Researcher: The target is a bacterial restriction endonuclease, with this sequence: MPIEHHVLKKLNQRDVNVFIEVSSIAEDFAQFLRTPAIENAISDVHKHGATSTQIQAIVCQGAEKLGFATEKKNLFKQYPVPALRPDFYMQVGTTGILLEVERGKTTANNMDLLDLWKCHICEHADFLFLLVPNKRHAQKGNGTRPYAQVKKRLSTFFESQNHVNVEAAFLFGYGEA

The starting design is a 65-residue helical minibinder: DKEEKKRFLKEFLKKMLKELRKSAAEGMSPESFKIMKDAVEDMIDALDSDDDDADDLLDDFFGDD

Predicted complex (target, then binder):
Amino acid sequence: MPIEHHVLKKLNQRDVNVFIEVSSIAEDFAQFLRTPAIENAISDVHKHGATSTQIQAIVCQGAEKLGFATEKKNLFKQYPVPALRPDFYMQVGTTGILLEVERGKTTANNMDLLDLWKCHICEHADFLFLLVPNKRHAQKGNGTRPYAQVKKRLSTFFESQNHVNVEAAFLFGYGEA
Amino acid sequence: DKEEKKRFLKEFLKKMLKELRKSAAEGMSPESFKIMKDAVEDMIDALDSDDDDADDLLDDFFGDD
Repeated sequence: MPIEHHVLKKLNQRDVNVFIEVSSIAEDFAQFLRTPAIENAISDVHKHGATSTQIQAIVCQGAEKLGFATEKKNLFKQYPVPALRPDFYMQVGTTGILLEVERGKTTANNMDLLDLWKCHICEHADFLFLLVPNKRHAQKGNGTRPYAQVKKRLSTFFESQNHVNVEAAFLFGYGEA
Repeated sequence: DKEEKKRFLKEFLKKMLKELRKSAAEGMSPESFKIMKDAVEDMIDALDSDDDDADDLLDDFFGDD
């Protein structure tokens, strides 16, 4: 389970008080993920190649207790197709948090980049919570480490020369380290 | 509906490419542009293959609905 979440952030936050509030929510989410029942439930499905929906179902109650919901619509006004939405959304002041839950193969499918882009284009969210597995075992070879790969890939977008509309991304790892 | 999801994701990715090219012209770093552009093109190629890779990508993006 997550030892500690990782923060990728712009050096100069637009609103430091909002960042502090969002960071507190991230700590609460990380502590929820450390709950033994949650760790065990996630571990059980992850060993069998869990889908994102299976992981999402396990974390749903904790996300909802924190204030996340799945019913927010019109977050992506540029895309009139009604299926475009985050897994969860929470409003924080005049901004918000997108929470996206990914499975082990998803870094190979570039879902981490798509999730960052969804947050980038979302007028209602400056923050991304991204839940990814710590390790994905391959049937052959050493497997992969999606959490570390996501951290490395997304870090380039928070360097001073990049202009993403994401104030910070909080990365949470699940499963065996 | 699989065909509708596929059509939507391709449209979304093509629009993303247009926005990325505009961002590059306005000063996005070449490294960040290349990472995103290569990923978007790979995903479009996967959808065009219309096989298990396409199904896998759709399941990941739409959440196995």

Where does it sit?

Modeller: On a hydrophobic patch formed by the target's L113, L114, W117 and F157, with acidic binder residues reaching the target's R103 and K105. Nothing here comes from an assay: structures and binding effects alike are predicted. Each variant is built on and compared with the template, the best design so far.

Researcher: Do I35R and D64E make the binder bind better?

Modeller: No, predicted binding is worse. In helix 2, I35 rests against the target's L113 and F157, whereas arginine lies against R153, probably a poor trade of hydrophobic contact for a like-charged neighbour. In the tail, E64 loses the hydrogen bond to target T51.

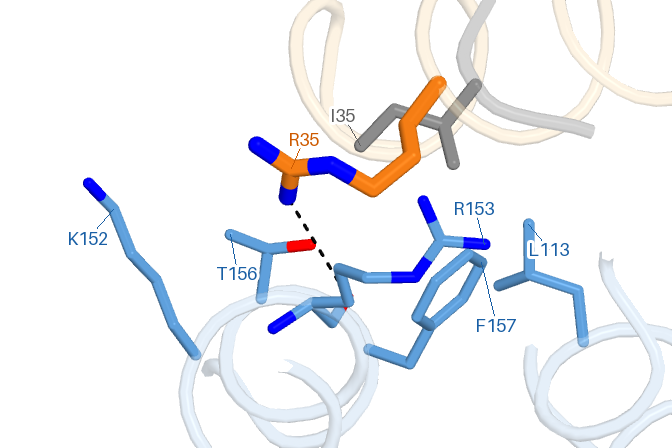
I35R, with the old side chain gray, the new one orange, and target residues including L113, R153 and F157 blue. These views use one predicted model apiece and draw its polar contacts as dashes; the text follows the consensus of the predictions, so the two can differ.

Researcher: Are M16I, S29T and M43Y together beneficial, detrimental or neutral?

Modeller: Detrimental, by prediction. Binder I16 keeps target W117 but loses L114, Y43 trades N110 for M111, and T29 adds contact around Q161 and N162. Flexible methionines may fit this surface better, though no change is isolated.

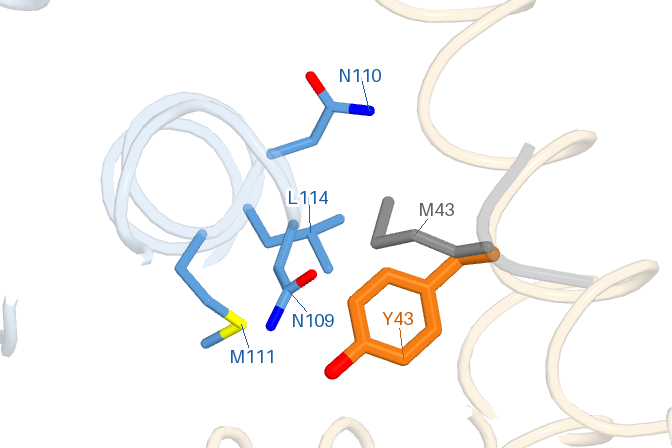
M43Y beside target N110, M111 and L114.

Researcher: Is the effect of A39V on affinity positive, negative or null?

Modeller: Negative, as modelled. Valine keeps target N110 and reaches L113, but the binder's I35 loses L113, and its D64 loses the hydrogen bond to T51. The branched side chain may crowd helix 2.

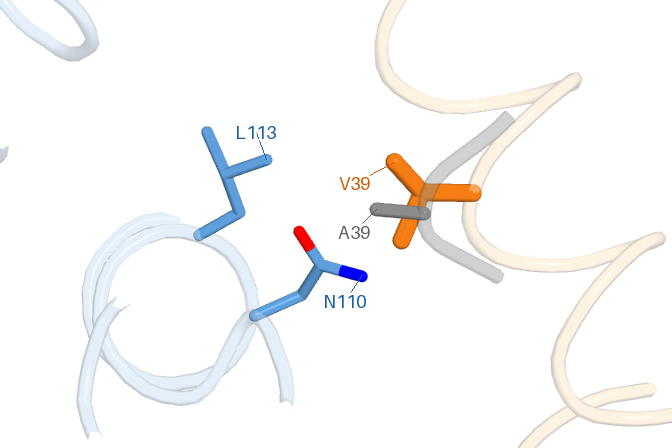
A39V beside target N110 and L113.

Researcher: Does S32L improve binding?

Modeller: No, computed binding falls. Serine touches target F157 and hydrogen-bonds to N162. Leucine touches both, plus T156, but cannot make that bond, suggesting that a small polar group suits this spot.

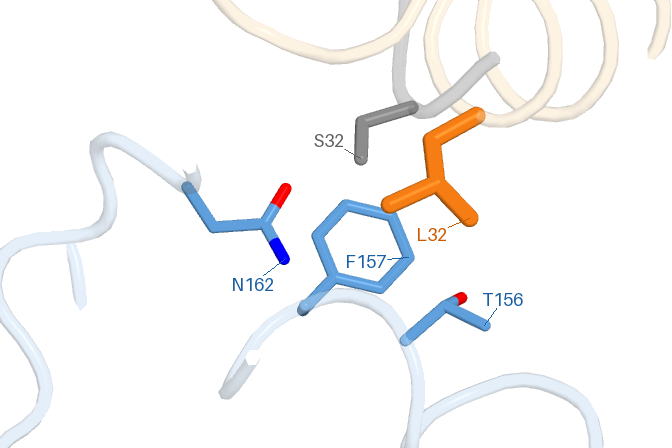
S32L with target T156, F157 and N162.

Researcher: How would you label L13M, S32F and D42Y?

Modeller: Strongly detrimental in the prediction. Binder L13 and D42 only graze target L114 and N110 in the template. The variant cannot be placed reliably, so there are no new contacts to interpret. A bulky ring replacing S32 is a plausible cause, but unproven.

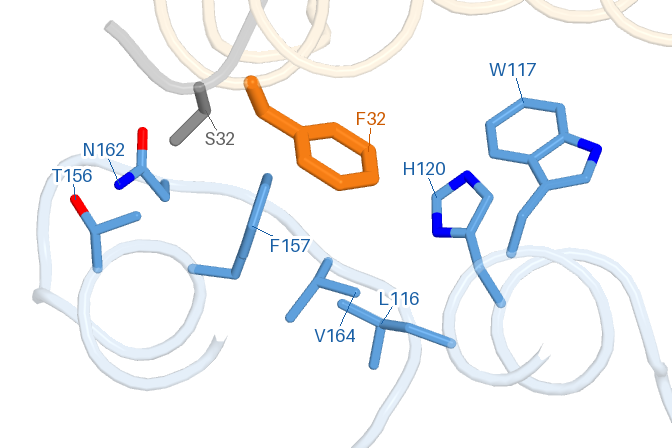
S32F among target residues including W117, F157 and N162.

Researcher: Which way do K15R, L20P and F62L move affinity?

Modeller: Down, in the model. Binder R15 leaves target Y79, P20 loses W117, and L62 adds L84 to A83, while the whole binder shifts position. Proline lacks a backbone amide hydrogen and may distort helix 1.

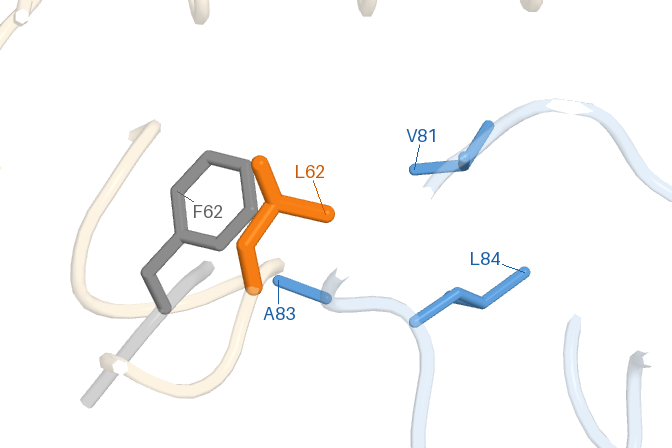
F62L near target V81, A83 and L84.

Researcher: Does S29N make it bind better?

Modeller: Yes, predicted binding goes up, and this becomes the template. The loop residue exchanges a hydrogen bond to target N162 for one to E159 and touches Q161. Binder M28 also settles against F157, although D64 leaves T51. The longer polar side chain may seat the loop better.

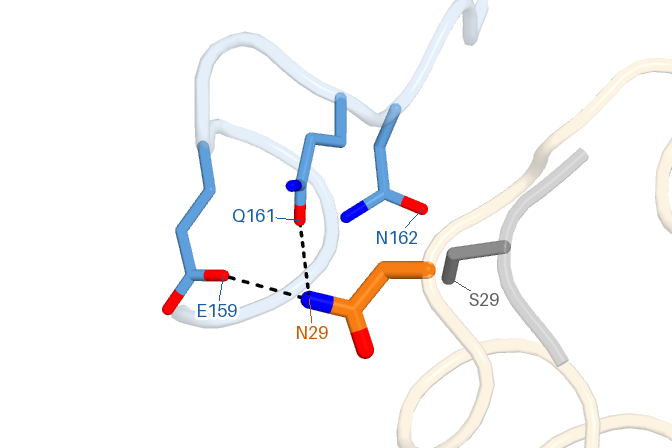
S29N with target E159, Q161 and N162.

Researcher: Beneficial, detrimental or neutral: E31A, D56R and D65A?

Modeller: Predicted to be strongly detrimental. In helix 3, D56 forms a salt bridge with target K105; arginine puts positive charge there, probably causing repulsion. The alanines lose only faint contacts with target T156 and T53.

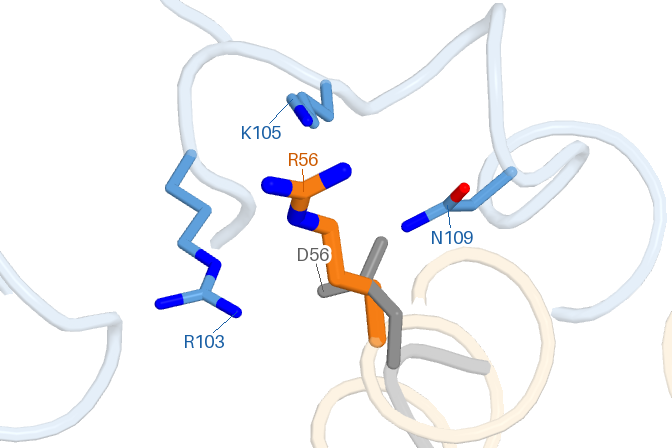
D56R near target R103, K105 and N109.

Researcher: What is the effect of L13Y with E31P?

Modeller: Negative for computed affinity. Tyrosine, like leucine, merely brushes target L114, and proline loses a light touch on T156. Binder M28 and M43 also lose F157 and L114, despite new contacts elsewhere. Altered helix packing is one possible reason.

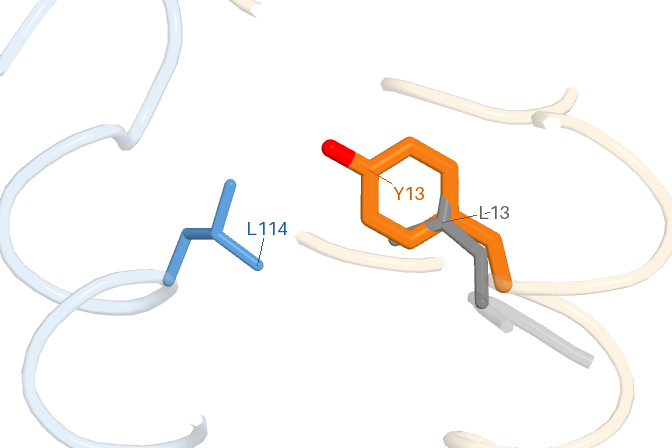
L13Y beside target L114.

Researcher: Do L13M, E19Y and D60S strengthen binding?

Modeller: No, it is predicted to be far weaker. Binder M13 now rests on target L114 and Y19 stays on W117. S60 keeps the hydrogen bond to N109 but loses the salt bridge with R103, a likely contributor to the drop.

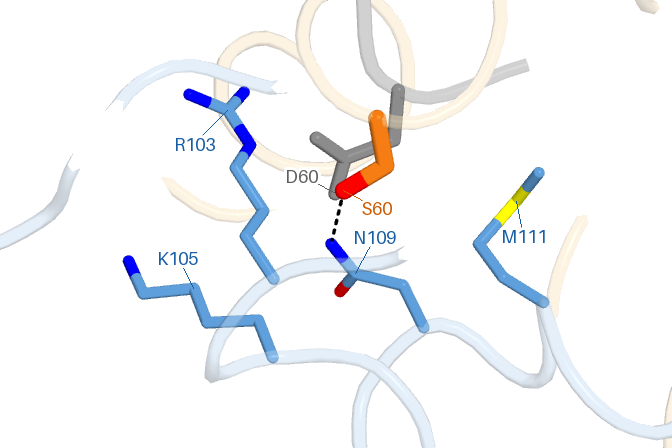
D60S with target R103, N109 and M111.

Researcher: Which label fits E19I with G63S?

Modeller: Strongly detrimental, as modelled. Isoleucine keeps target W117 and adds H120, while position 63 loses a marginal contact with T53. Binder I35 and F61 lose L113 and A83. The local contacts do not explain so large a fall.

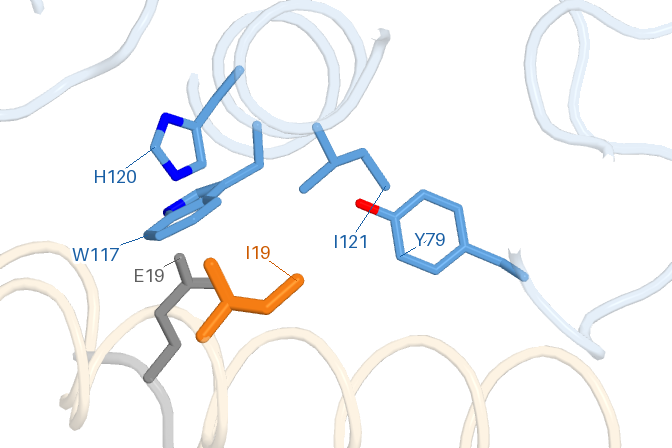
E19I near target W117, H120 and I121.

Researcher: Is E19Q with A46K positive, negative or null?

Modeller: Positive for predicted affinity, and both enter the template. Glutamine stays on target W117 while shedding a charge. Lysine reaches where alanine has no lasting contact, hydrogen-bonding to target N109 and the A108 backbone, and binder L57 also meets N109. Either change could contribute.

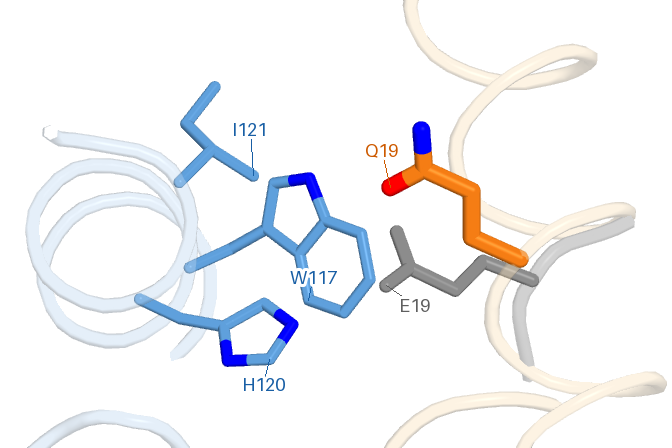
E19Q beside target W117, H120 and I121.

Researcher: Does it bind better with K15A, N29T and K46I?

Modeller: No, modelled binding is far worse. Position 15 has no stable contact either way. Binder T29 moves from target S160 and Q161 to N162, and I46 loses the bonds to A108 and N109. That polar patch probably offers little to a hydrophobic side chain.

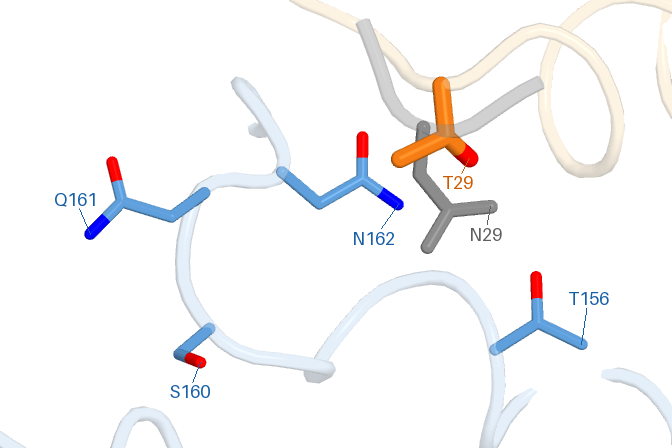
N29T with target S160, Q161 and N162.

Researcher: How would you classify F8Q with N29S?

Modeller: Detrimental, by prediction. In helix 1, F8 lies against target Y79, V81 and L84, while glutamine only skims V81 and P82. Serine bonds to target N162 instead of S160 and Q161. This variant cannot separate the two effects.

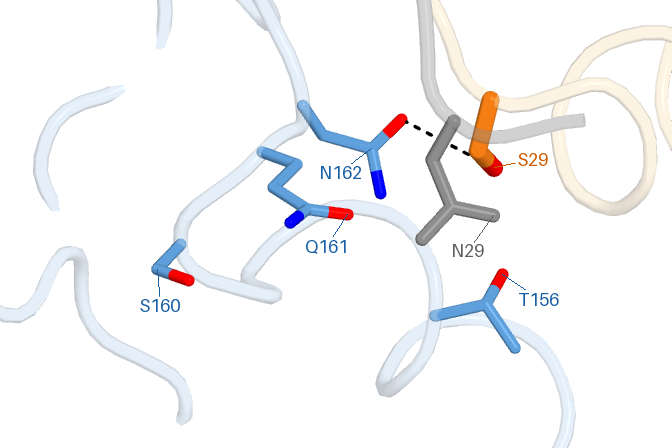
N29S with target S160, Q161 and N162.

Researcher: What do F12V, Q19Y and L57S do to affinity?

Modeller: The computed effect is strongly negative. Binder F12 spans target Y79, L84, W117 and I121, whereas valine reaches only V81. Y19 adds I121, but S57 nearly lets go of N109, as K46 and D56 lose their hydrogen bonds to it. Both smaller side chains may leave gaps.

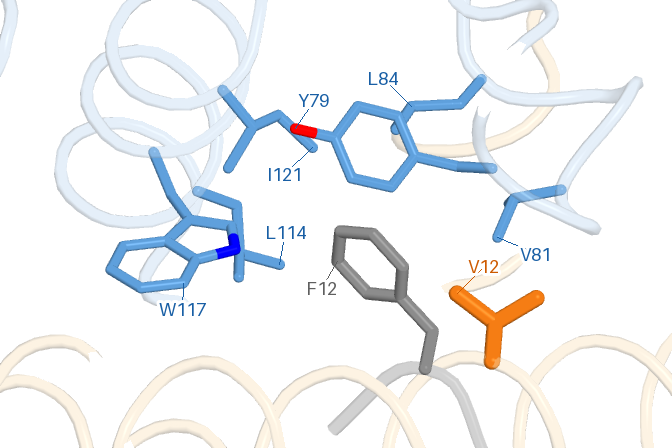
F12V among target Y79, V81, L84, W117 and I121.

Researcher: Do K15R, S32N and D42Q help?

Modeller: No, predicted binding declines. Binder R15 gains target Y79 and Q42 hydrogen-bonds to N110. N32 keeps a bond to T156 but loses those to its backbone and to N162. Even a polar replacement may be too large for serine's place.

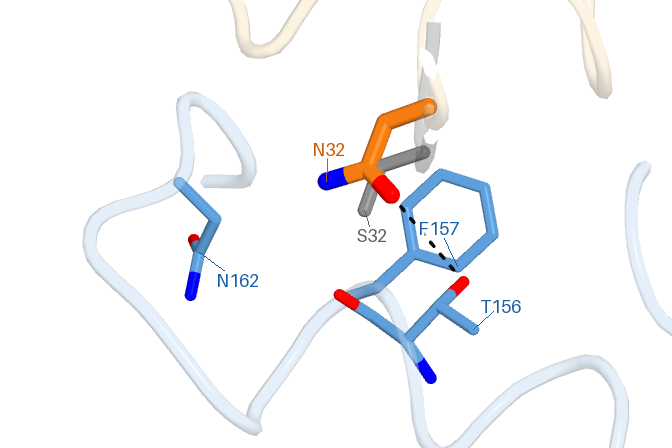
S32N with target T156, F157 and N162.

Researcher: Are S23L, N29S and G63K beneficial, detrimental or neutral?

Modeller: Beneficial in the model, giving a new template. Position 23 goes from grazing target H163 to resting on W117. Where glycine only brushes target T53, K63 forms salt bridges with D87 and E102 and hydrogen-bonds to the V101 backbone. These gains plausibly outweigh position 29's lost bonds to S160 and Q161.

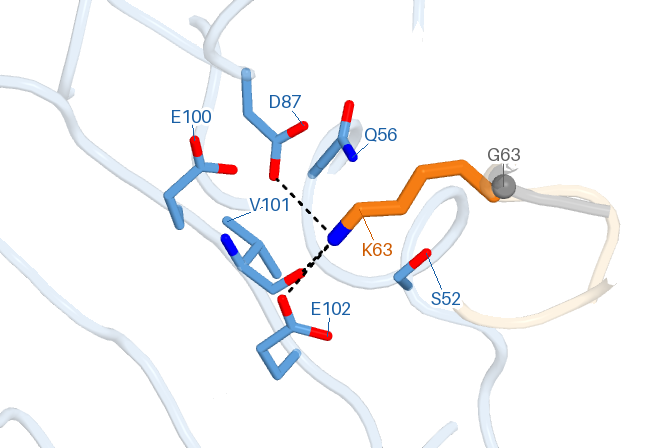
G63K near target D87, V101 and E102.

Researcher: Is F8Q with D65Q positive, negative or null?

Modeller: About null, as predicted, so the template stays. Binder Q8 keeps target V81 but loses P80 and L84, and Q65 gives up T51, S52 and a salt bridge with R103. The contacts do not explain this tolerance, which hints that N29S matters in the earlier pairing with F8Q.

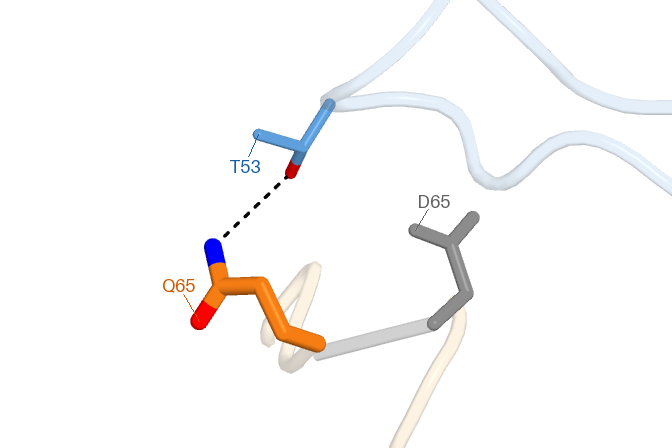
D65Q near target T53, with the old binder laid onto the new pose.

Researcher: Which design is best overall?

Modeller: The one carrying E19Q, S23L, A46K and G63K, with position 29 back to serine. It is predicted to bind far better than the start, and its interface is modelled with confidence: DKEEKKRFLKEFLKKMLKQLRKLAAEGMSPESFKIMKDAVEDMIDKLDSDDDDADDLLDDFFKDD

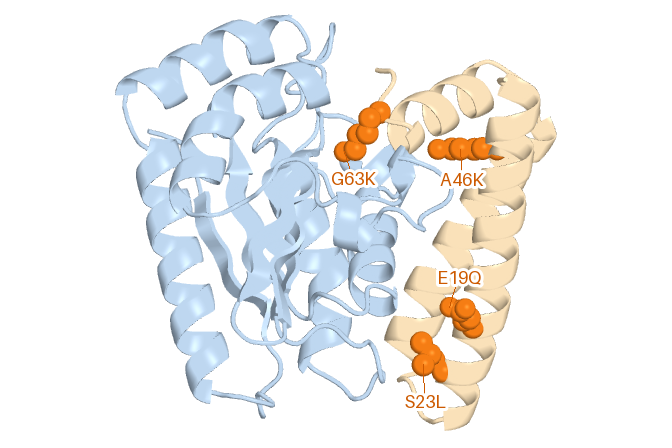
The final complex, with the target pale blue, the binder pale orange and side chains that differ from the start as orange spheres.

Researcher: What does this target want from a binder?

Modeller: The predictions favor a hydrophobic centre. Binder F12, M16, L20 and L23 gather around target W117, alongside neutral Q19. Binder I35 and M36 cover L113 and F157, while M43 and F61 meet L114. Small residues suit the close approaches of helix 2: alanine at 39 and hydrogen-bonding serine at 32.

Around that centre, they favor matched charges and polar partners: aspartates at 56 and 60 for target R103 and K105, lysine at 63 for D87 and E102, and lysine at 46 for A108 and N109. Asparagine at 29 helps on its own, though the best design does without it.

They disfavor enlarging 32 or 39. With less certainty, because the changes come in groups, they also disfavor shrinking F12, charging 35, placing proline at 20 or 31, putting isoleucine or tyrosine at 19, and removing or reversing the negative charge at 56 or 60.